# Reshaping a minibinder against a STAS domain

The target was a STAS domain-containing protein from Ferrovibrio.

Target sequence: MEPFTVTKTDDATQLGLVASMDLRAAEPLLHSLHEMMAQGGKVVIDASPVERLSTPCVQILLSAAQHMEQHGIPFVVKSPSDAFVSAFDDLGLFSFLMKWPVQT

Starting minibinder: LAERLKKEFDEKGKNPEEAADFIFEVVLEAEENHEYPEAVAIILTLLVGEKYNAEELEEAIEIFREKVEENPSEMGELQLEMLRADLELQ

This is the structural model for those sequences.
């Protein structure tokens, strides 16, 4: 089941995350990002509702961003919540998050 | 940490077998020493995903899986899951 909201524009697809990005969210997140990469065009991750971000989800986001960069697909995080940022900081991976373009 | 791991990976991860050996040793050491094992696992996944194509990554994953089967650990299983997720995004 894919709990995420997908919004398409002329040149971008936005993936709306959910409050609880726990272990159960990892597989749907992976599937959604894989599909968005296959479509091409700019990818926007709306992280505003996130209240919890699990380690697997952090890894999947980082892997996806790296592969999108290699394929020339713009990857942008929109309005990241404090919890979203804290998940990276708690893992010691804040510097990786800082490399991403951020949209407010 | 990421800079040190990248330097070591460039020297010791020149083919899928060496990469699997390196990843297994490093992630288990981080787990044993309580030195950010989850972060280490993520960084190692990013390093191999950046360097290897899908065929090379798949070979490294199979070798790594065999190492985990022979010497099971919580972090070994987590690392394996991370590598498989990265392969799917290739």
């Amino acid at each position: 089941m894919e709990p995420f909201t997908v919004t398409k524009t002329d040149d971008a697809t936005q993936l709306g995350l959910v409050a609880s990005m726990d272990l159960r969210a990892a597989e749907p997140l992976l599937h959604s990002l894989h599909e968005m990469m296959a479509q091409g065009g700019k990818v926007v991750i709306d992280a505003s509702p996130v209240e919890r971000l699990s380690t697997p989800c952090v890894q999947i986001l980082l892997s996806a961003a790296q592969h999108m960069e290699q394929h020339g697909i713009p990857f942008v995080v929109k309005s990241p919540s404090d919890a979203f940022v804290s998940a990276f900081d708690d893992l010691g991976l804040f510097s990786f998050l800082m490399k991403w373009p951020v949209q407010t | 940490l990421a800079e040190r791991l990248k330097k070591e990976f460039d020297e010791k991860g020149k083919n899928p077998e060496e990469a699997a050996d390196f990843i297994f040793e490093v992630v288990l050491e981080a787990e044993e020493n309580h030195e950010y094992p989850e972060a280490v696992a993520i960084i190692l996944t990013l390093l191999v995903g950046e360097k290897y194509n899908a065929e090379e990554l798949e070979e490294a994953i199979e070798i790594f899986r065999e190492k985990v089967e022979e010497n099971p650990s919580e972090m070994g299983e987590l690392q394996l899951e991370m590598l498989r997720a990265d392969l799917e995004l290739q």

Every structure and binding effect described here was computed, not measured.

## The binder's third and fifth helices

The first design was L46S/D86R. On binder helix 3, L46 lay against target L62, S63, Q66 and F96, while on helix 5, D86 hydrogen-bonded to target S63 and H67. Our model estimated that the pair greatly diminished binding relative to the start.

S46 bonded to target Q66 but gave up the leucine's packing, and R86 traded its old hydrogen bonds for bonds to target Q66 and Q70. The new polar contacts probably could not make up for uncovering a greasy patch, though either swap may have contributed.

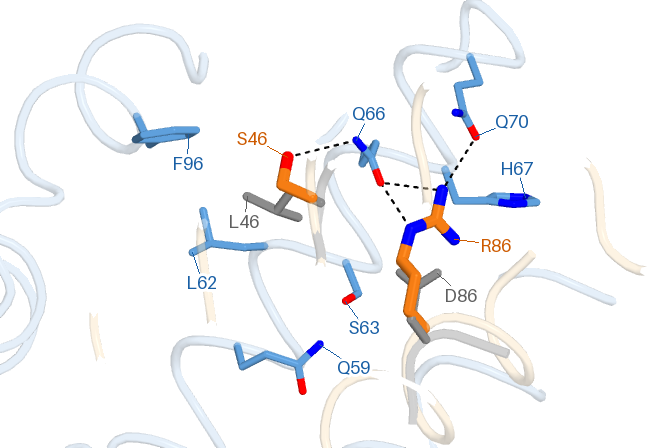
L46S/D86R near target L62, S63, Q66, H67, Q70 and F96, with old side chains in gray, new ones in orange and target residues in blue. These views use one predicted model apiece and draw its polar contacts as dashes; the description keeps to bonds found in a majority of the models.

Next came I43A/L89F. Binder I43 touched target L93 and F96, and L89 nestled among target L30, H34, M37, S63 and A64. With these swaps, predicted binding came out weaker than for the starting design.

F89 reached further, adding target L33, I60 and H67, but A43 had no lasting contact and binder A2 slipped off F96. The losses around F96 may have outweighed the ring's gains, or the ring may have crowded its site.

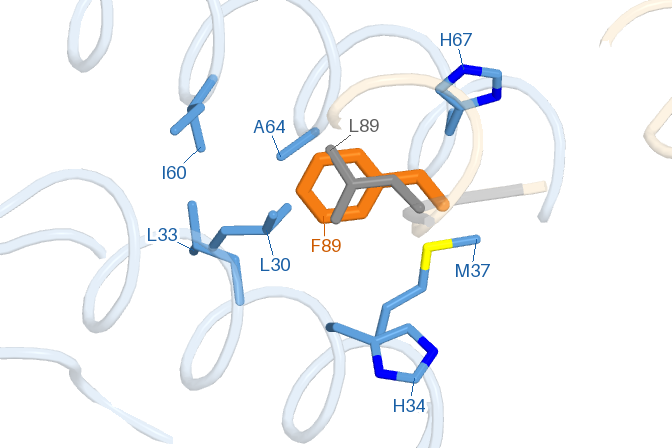
L89F among target L30, L33, H34, M37, I60, A64 and H67.

D86N/Q90N changed two binder residues that rested against target H67, with D86 also hydrogen-bonding to it and to S63. The forecast was that affinity would stay roughly put, so the starting design was retained.

N86 preserved those bonds, and N90 still leaned on H67. Asparagine resembles aspartate in shape, which suggests that the negative charge at 86 was not essential.

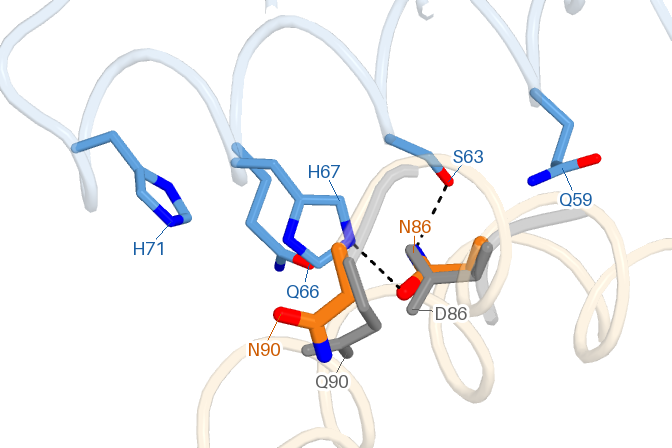
D86N/Q90N beside target S63, Q66, H67 and H71.

E38P/E50M altered both ends of helix 3's contact stretch. E38 touched target T55, while E50 lay against target Q66 and made a backbone hydrogen bond to Q70. Our model estimated that the swaps reduced binding.

M50 kept the glutamate's contacts, but P38 shifted to target L91, and binder M82 lost its backbone bond to target Q59. Proline restricts the backbone and may have changed how the helix sat, though it was not tested alone.

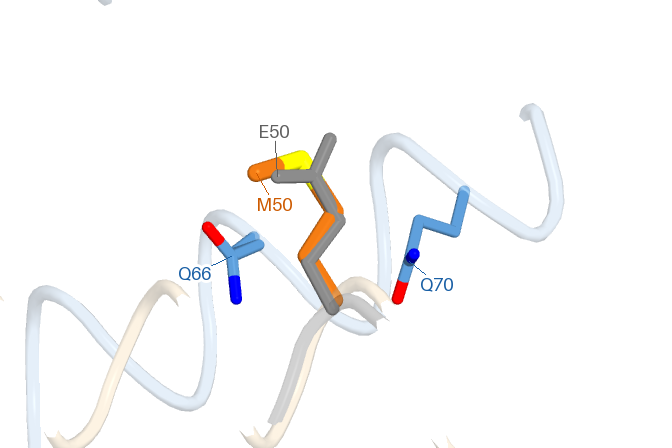
E50M next to target Q66 and Q70.

I42N/E50Q replaced that same E50 along with binder I42, which pressed against target Q59 and L93. Computed binding came out far weaker than for the start, still the best design so far.

N42 hydrogen-bonded to Q59 and touched target L62 and L93, while Q50 only grazed Q66 and Q70. Binder M82 again lost its bond to Q59. Burying a polar amide beside leucines strips it of water, a plausible cost alongside the loosened grip at 50.

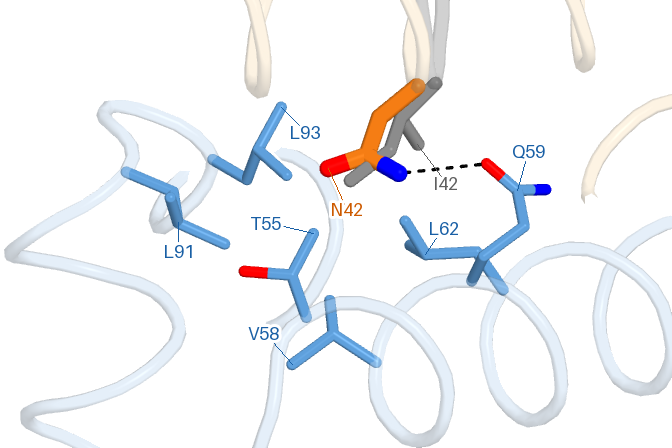
I42N surrounded by target T55, V58, Q59, L62, L91 and L93.

## Around target L91, L30 and S63

In A39S/E88V, the binder's outgoing A39 only brushed target L91 and L93, and E88 rested on target L30. With this pair, affinity was expected to increase, and it became the best design so far.

S39 hydrogen-bonded to the backbone of L91, V88 met both L30 and target H34, and binder L89 picked up target L33. A small hydroxyl can satisfy an exposed backbone group, and valine is a more natural neighbor for leucine than glutamate is. Either could explain the gain.

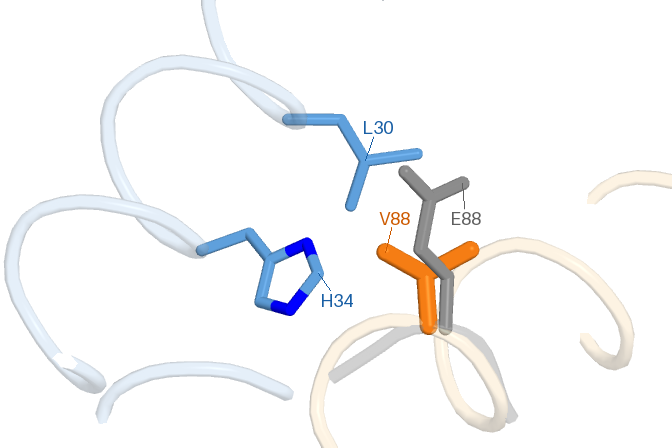
E88V alongside target L30 and H34.

On that new background came L28V/A85S. Binder L28, in helix 2, had no persistent contact with the target, while A85 touched target L30. Our model estimated that binding was essentially unchanged, and neither swap was kept.

V28 stayed out of the interface and S85 still met L30, although binder D86 eased away from target S63. Position 85 seemed to accept either small side chain.

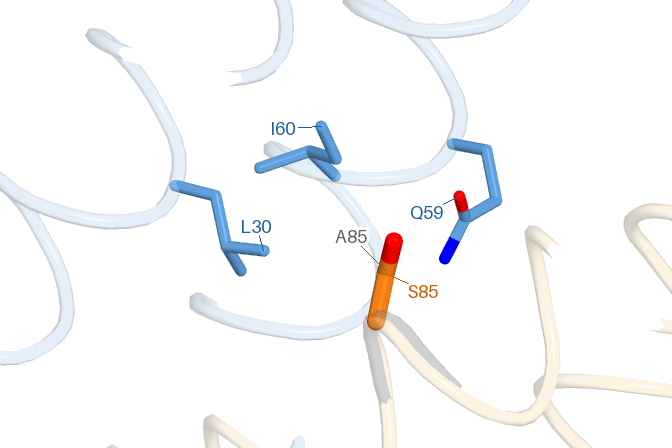
A85S near target L30, Q59 and I60.

D86H/V88A replaced the aspartate bonded to target S63 and H67 and the valine lying against target L30 and H34. Predicted binding came out stronger than for the best design so far. H86 and A88 were carried forward with S39.

H86 hydrogen-bonded to target S63 and Q66, and A88 kept only L30. Binder E50 moved its backbone bond from target Q70 to Q66, while some packing by E50 and L89 was lost. Histidine may span S63 and Q66 particularly well, but its contribution cannot be separated from the alanine's.

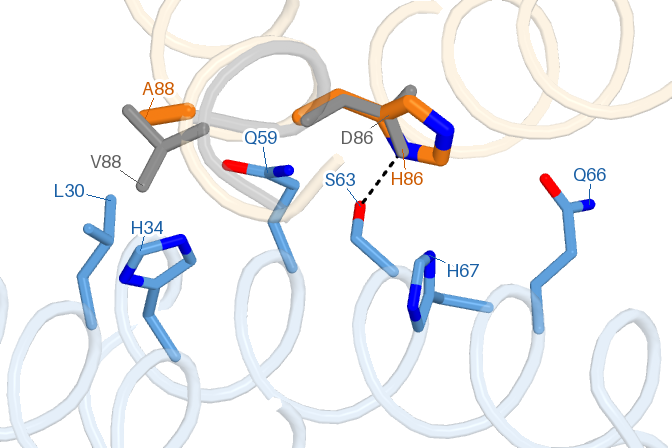
D86H/V88A with target L30, H34, S63, Q66 and H67.

A85V/L89A enlarged one helix 5 side chain and trimmed another. A85 now only skimmed target L30, Q59 and I60, whereas L89 filled the space among target L30, H34, M37, S63 and A64. Affinity was predicted to fall sharply.

V85 settled against Q59 and I60, but A89 hardly reached the leucine's former partners, and binder A88 lost L30. The likeliest reading is that L89 was a hydrophobic anchor that extra packing at 85 could not replace.

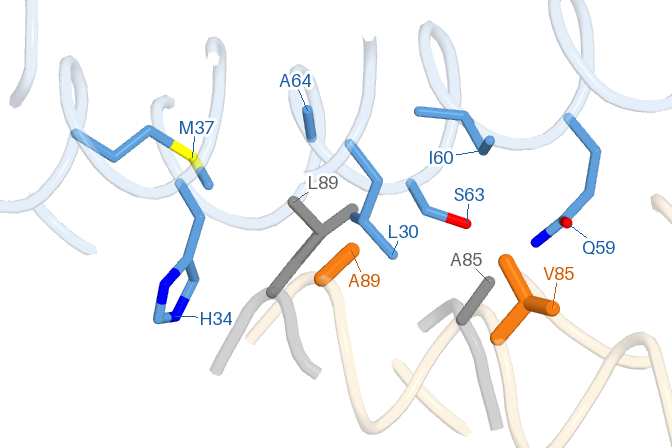
A85V/L89A facing target L30, H34, M37, Q59, I60, S63 and A64.

L44F/A88E paired a swap at binder L44, which had no stable target contact, with a return to glutamate at 88, where alanine touched target L30. Our model estimated that this weakened binding.

F44 stayed clear of the target, and E88 kept L30 while adding a backbone bond to target H34. The contacts alone do not explain the decline. Charge beside L30 may have been costly, or the phenylalanine may have disturbed the binder's own packing.

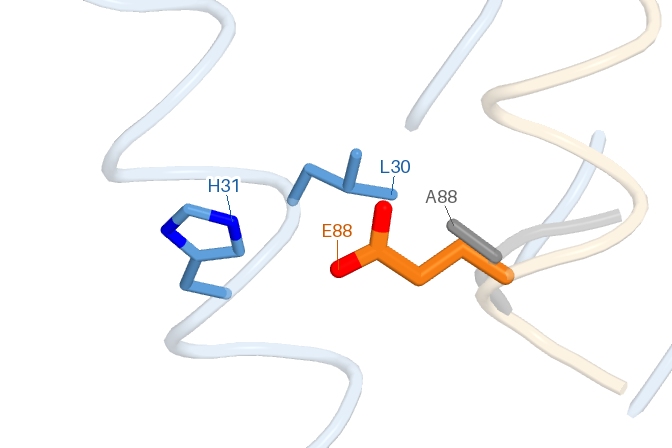
A88E beside target L30 and H31.

H86Q/A88E again replaced the alanine on target L30, this time together with the histidine bonded to target S63 and Q66. Modelled binding came out weaker than for the best design so far.

Q86 held only S63, and binder E50 and M82 lost their backbone bonds to the target. E88 gained hydrogen bonds to target H31 and H34. Both designs that restored this glutamate fared worse, which hints that it suited the site poorly, although the broken link to Q66 could also have mattered here.

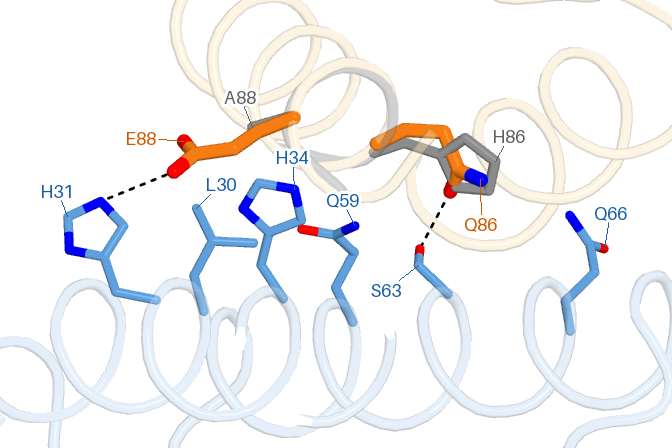
H86Q/A88E with target L30, H31, H34, S63 and Q66.

## Along target Q59, L62 and their neighbors

A2R/I42L changed binder A2, which touched target F96 from helix 1, and I42, which sat against target Q59 and L93. With these swaps, affinity was expected to drop steeply.

R2 still met F96, L42 kept its partners and added target L62, and binder E38 gained a hydrogen bond to target T55. Nothing in those contacts accounts for the drop. Leucine's different branching or arginine's bulk and charge might have strained the fit.

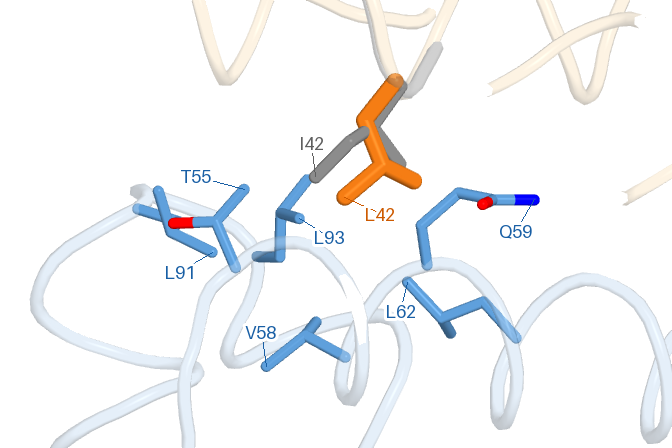
I42L among target T55, V58, Q59, L62, L91 and L93.

E70G/A85S involved binder E70, a helix 4 residue with no regular target partner, and A85, at the fringe of target L30, Q59 and I60. Our model estimated no real change in binding, so the best design so far stood.

G70 remained out of contact, and S85 was as marginal as the alanine had been. This fit the earlier sign that serine was tolerated at 85.

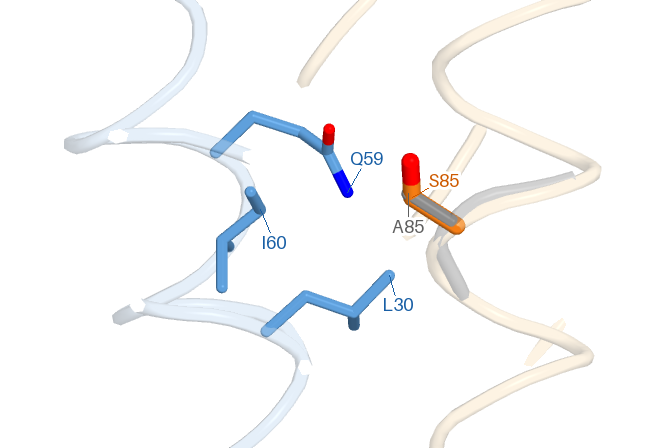
A85S with target L30, Q59 and I60.

S39N/T45A replaced the binder serine bonded to target L91's backbone and a threonine that lightly brushed target Q59 and S63. Predicted binding came out much weaker than for the best design so far.

N39 kept the bond and also pressed against L91, while A45 lost touch with the target. Binder L89 exchanged target H34 for I60. These modest shifts offer no clear explanation, though the larger asparagine may have nudged the binder out of position, or T45 may have had a supporting role.

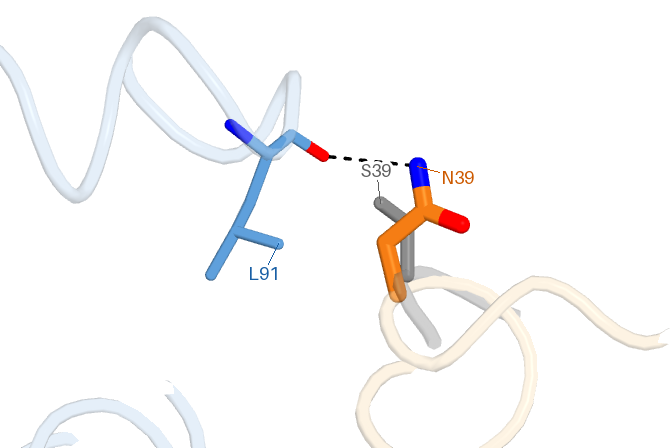
S39N next to target L91.

S39A/H86T changed two hydrogen-bonding binder residues, S39 at target L91 and H86 at target S63 and Q66. The forecast was a large decrease in affinity.

Neither A39 nor T86 did more than graze the target. Contacts returned elsewhere, including binder I43 with target F96 and binder Q90 with target H67, but apparently did not compensate. The lost hydrogen bonds probably mattered, though each position's share is unknown.

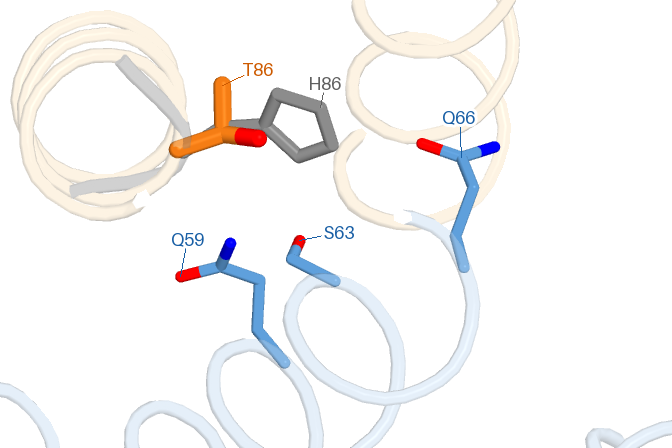
H86T near target Q59, S63 and Q66.

In L46I/M82S, the binder's outgoing L46 lay against target L62 and F96 and made a backbone bond to Q66. M82 rested along target Q59, with a backbone bond to it as well. Our model estimated that the swaps severely diminished binding.

I46 kept the leucine's partners, while S82 hydrogen-bonded to Q59 without packing against it. Losing methionine's long nonpolar surface is a plausible cause, and isoleucine, which branches close to the backbone, may also have fitted the helix less well.

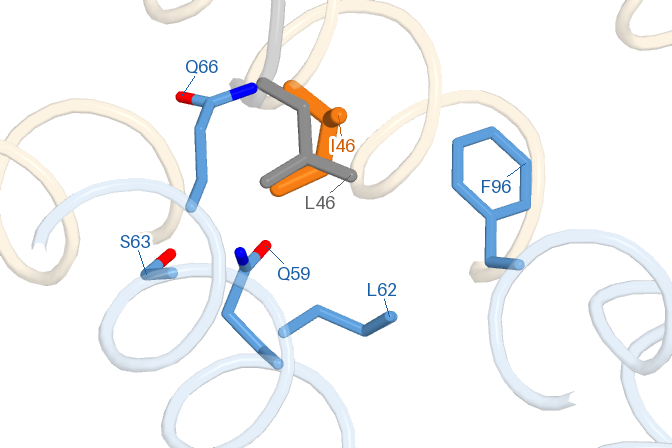
L46I among target Q59, L62, S63, Q66 and F96.

## The whole interface

The best design overall came from the D86H/V88A step. It differed from the start by A39S/D86H/E88A and was predicted to bind better, with a confidently modelled interface.

Final minibinder: LAERLKKEFDEKGKNPEEAADFIFEVVLEAEENHEYPESVAIILTLLVGEKYNAEELEEAIEIFREKVEENPSEMGELQLEMLRAHLALQ

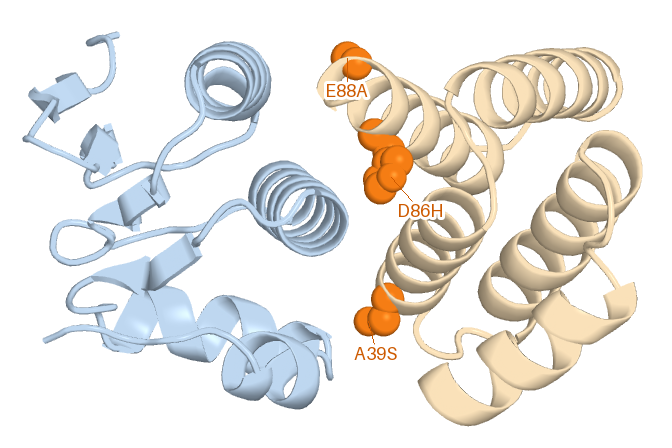
The final complex, with the target in pale blue, the binder in pale orange and side chains that differ from the start as orange spheres.

Because the swaps came in pairs, preferences at single positions are inferences. The predictions favor a hydrophobic framework on binder helices 3 and 5: I42 and I43 at target L93, L46 at target L62 and F96, M82 along target Q59, and L89 among target L30, H34 and M37. Shape seems to count as well as greasiness, since even the designs containing I42L or L46I fared far worse.

Around that framework, the predictions favor serine at binder position 39 to reach target L91's backbone, histidine at 86 to bridge target S63 and Q66, and a small nonpolar residue at 88 beside target L30. Either alanine or serine appears acceptable at 85. They argue against shrinking the hydrophobic anchors or making them polar, and suggest caution with glutamate at 88, proline at 38, asparagine at 39 and arginine at 2. Extra contacts alone were a poor guide, as several designs gained them and still lost predicted affinity.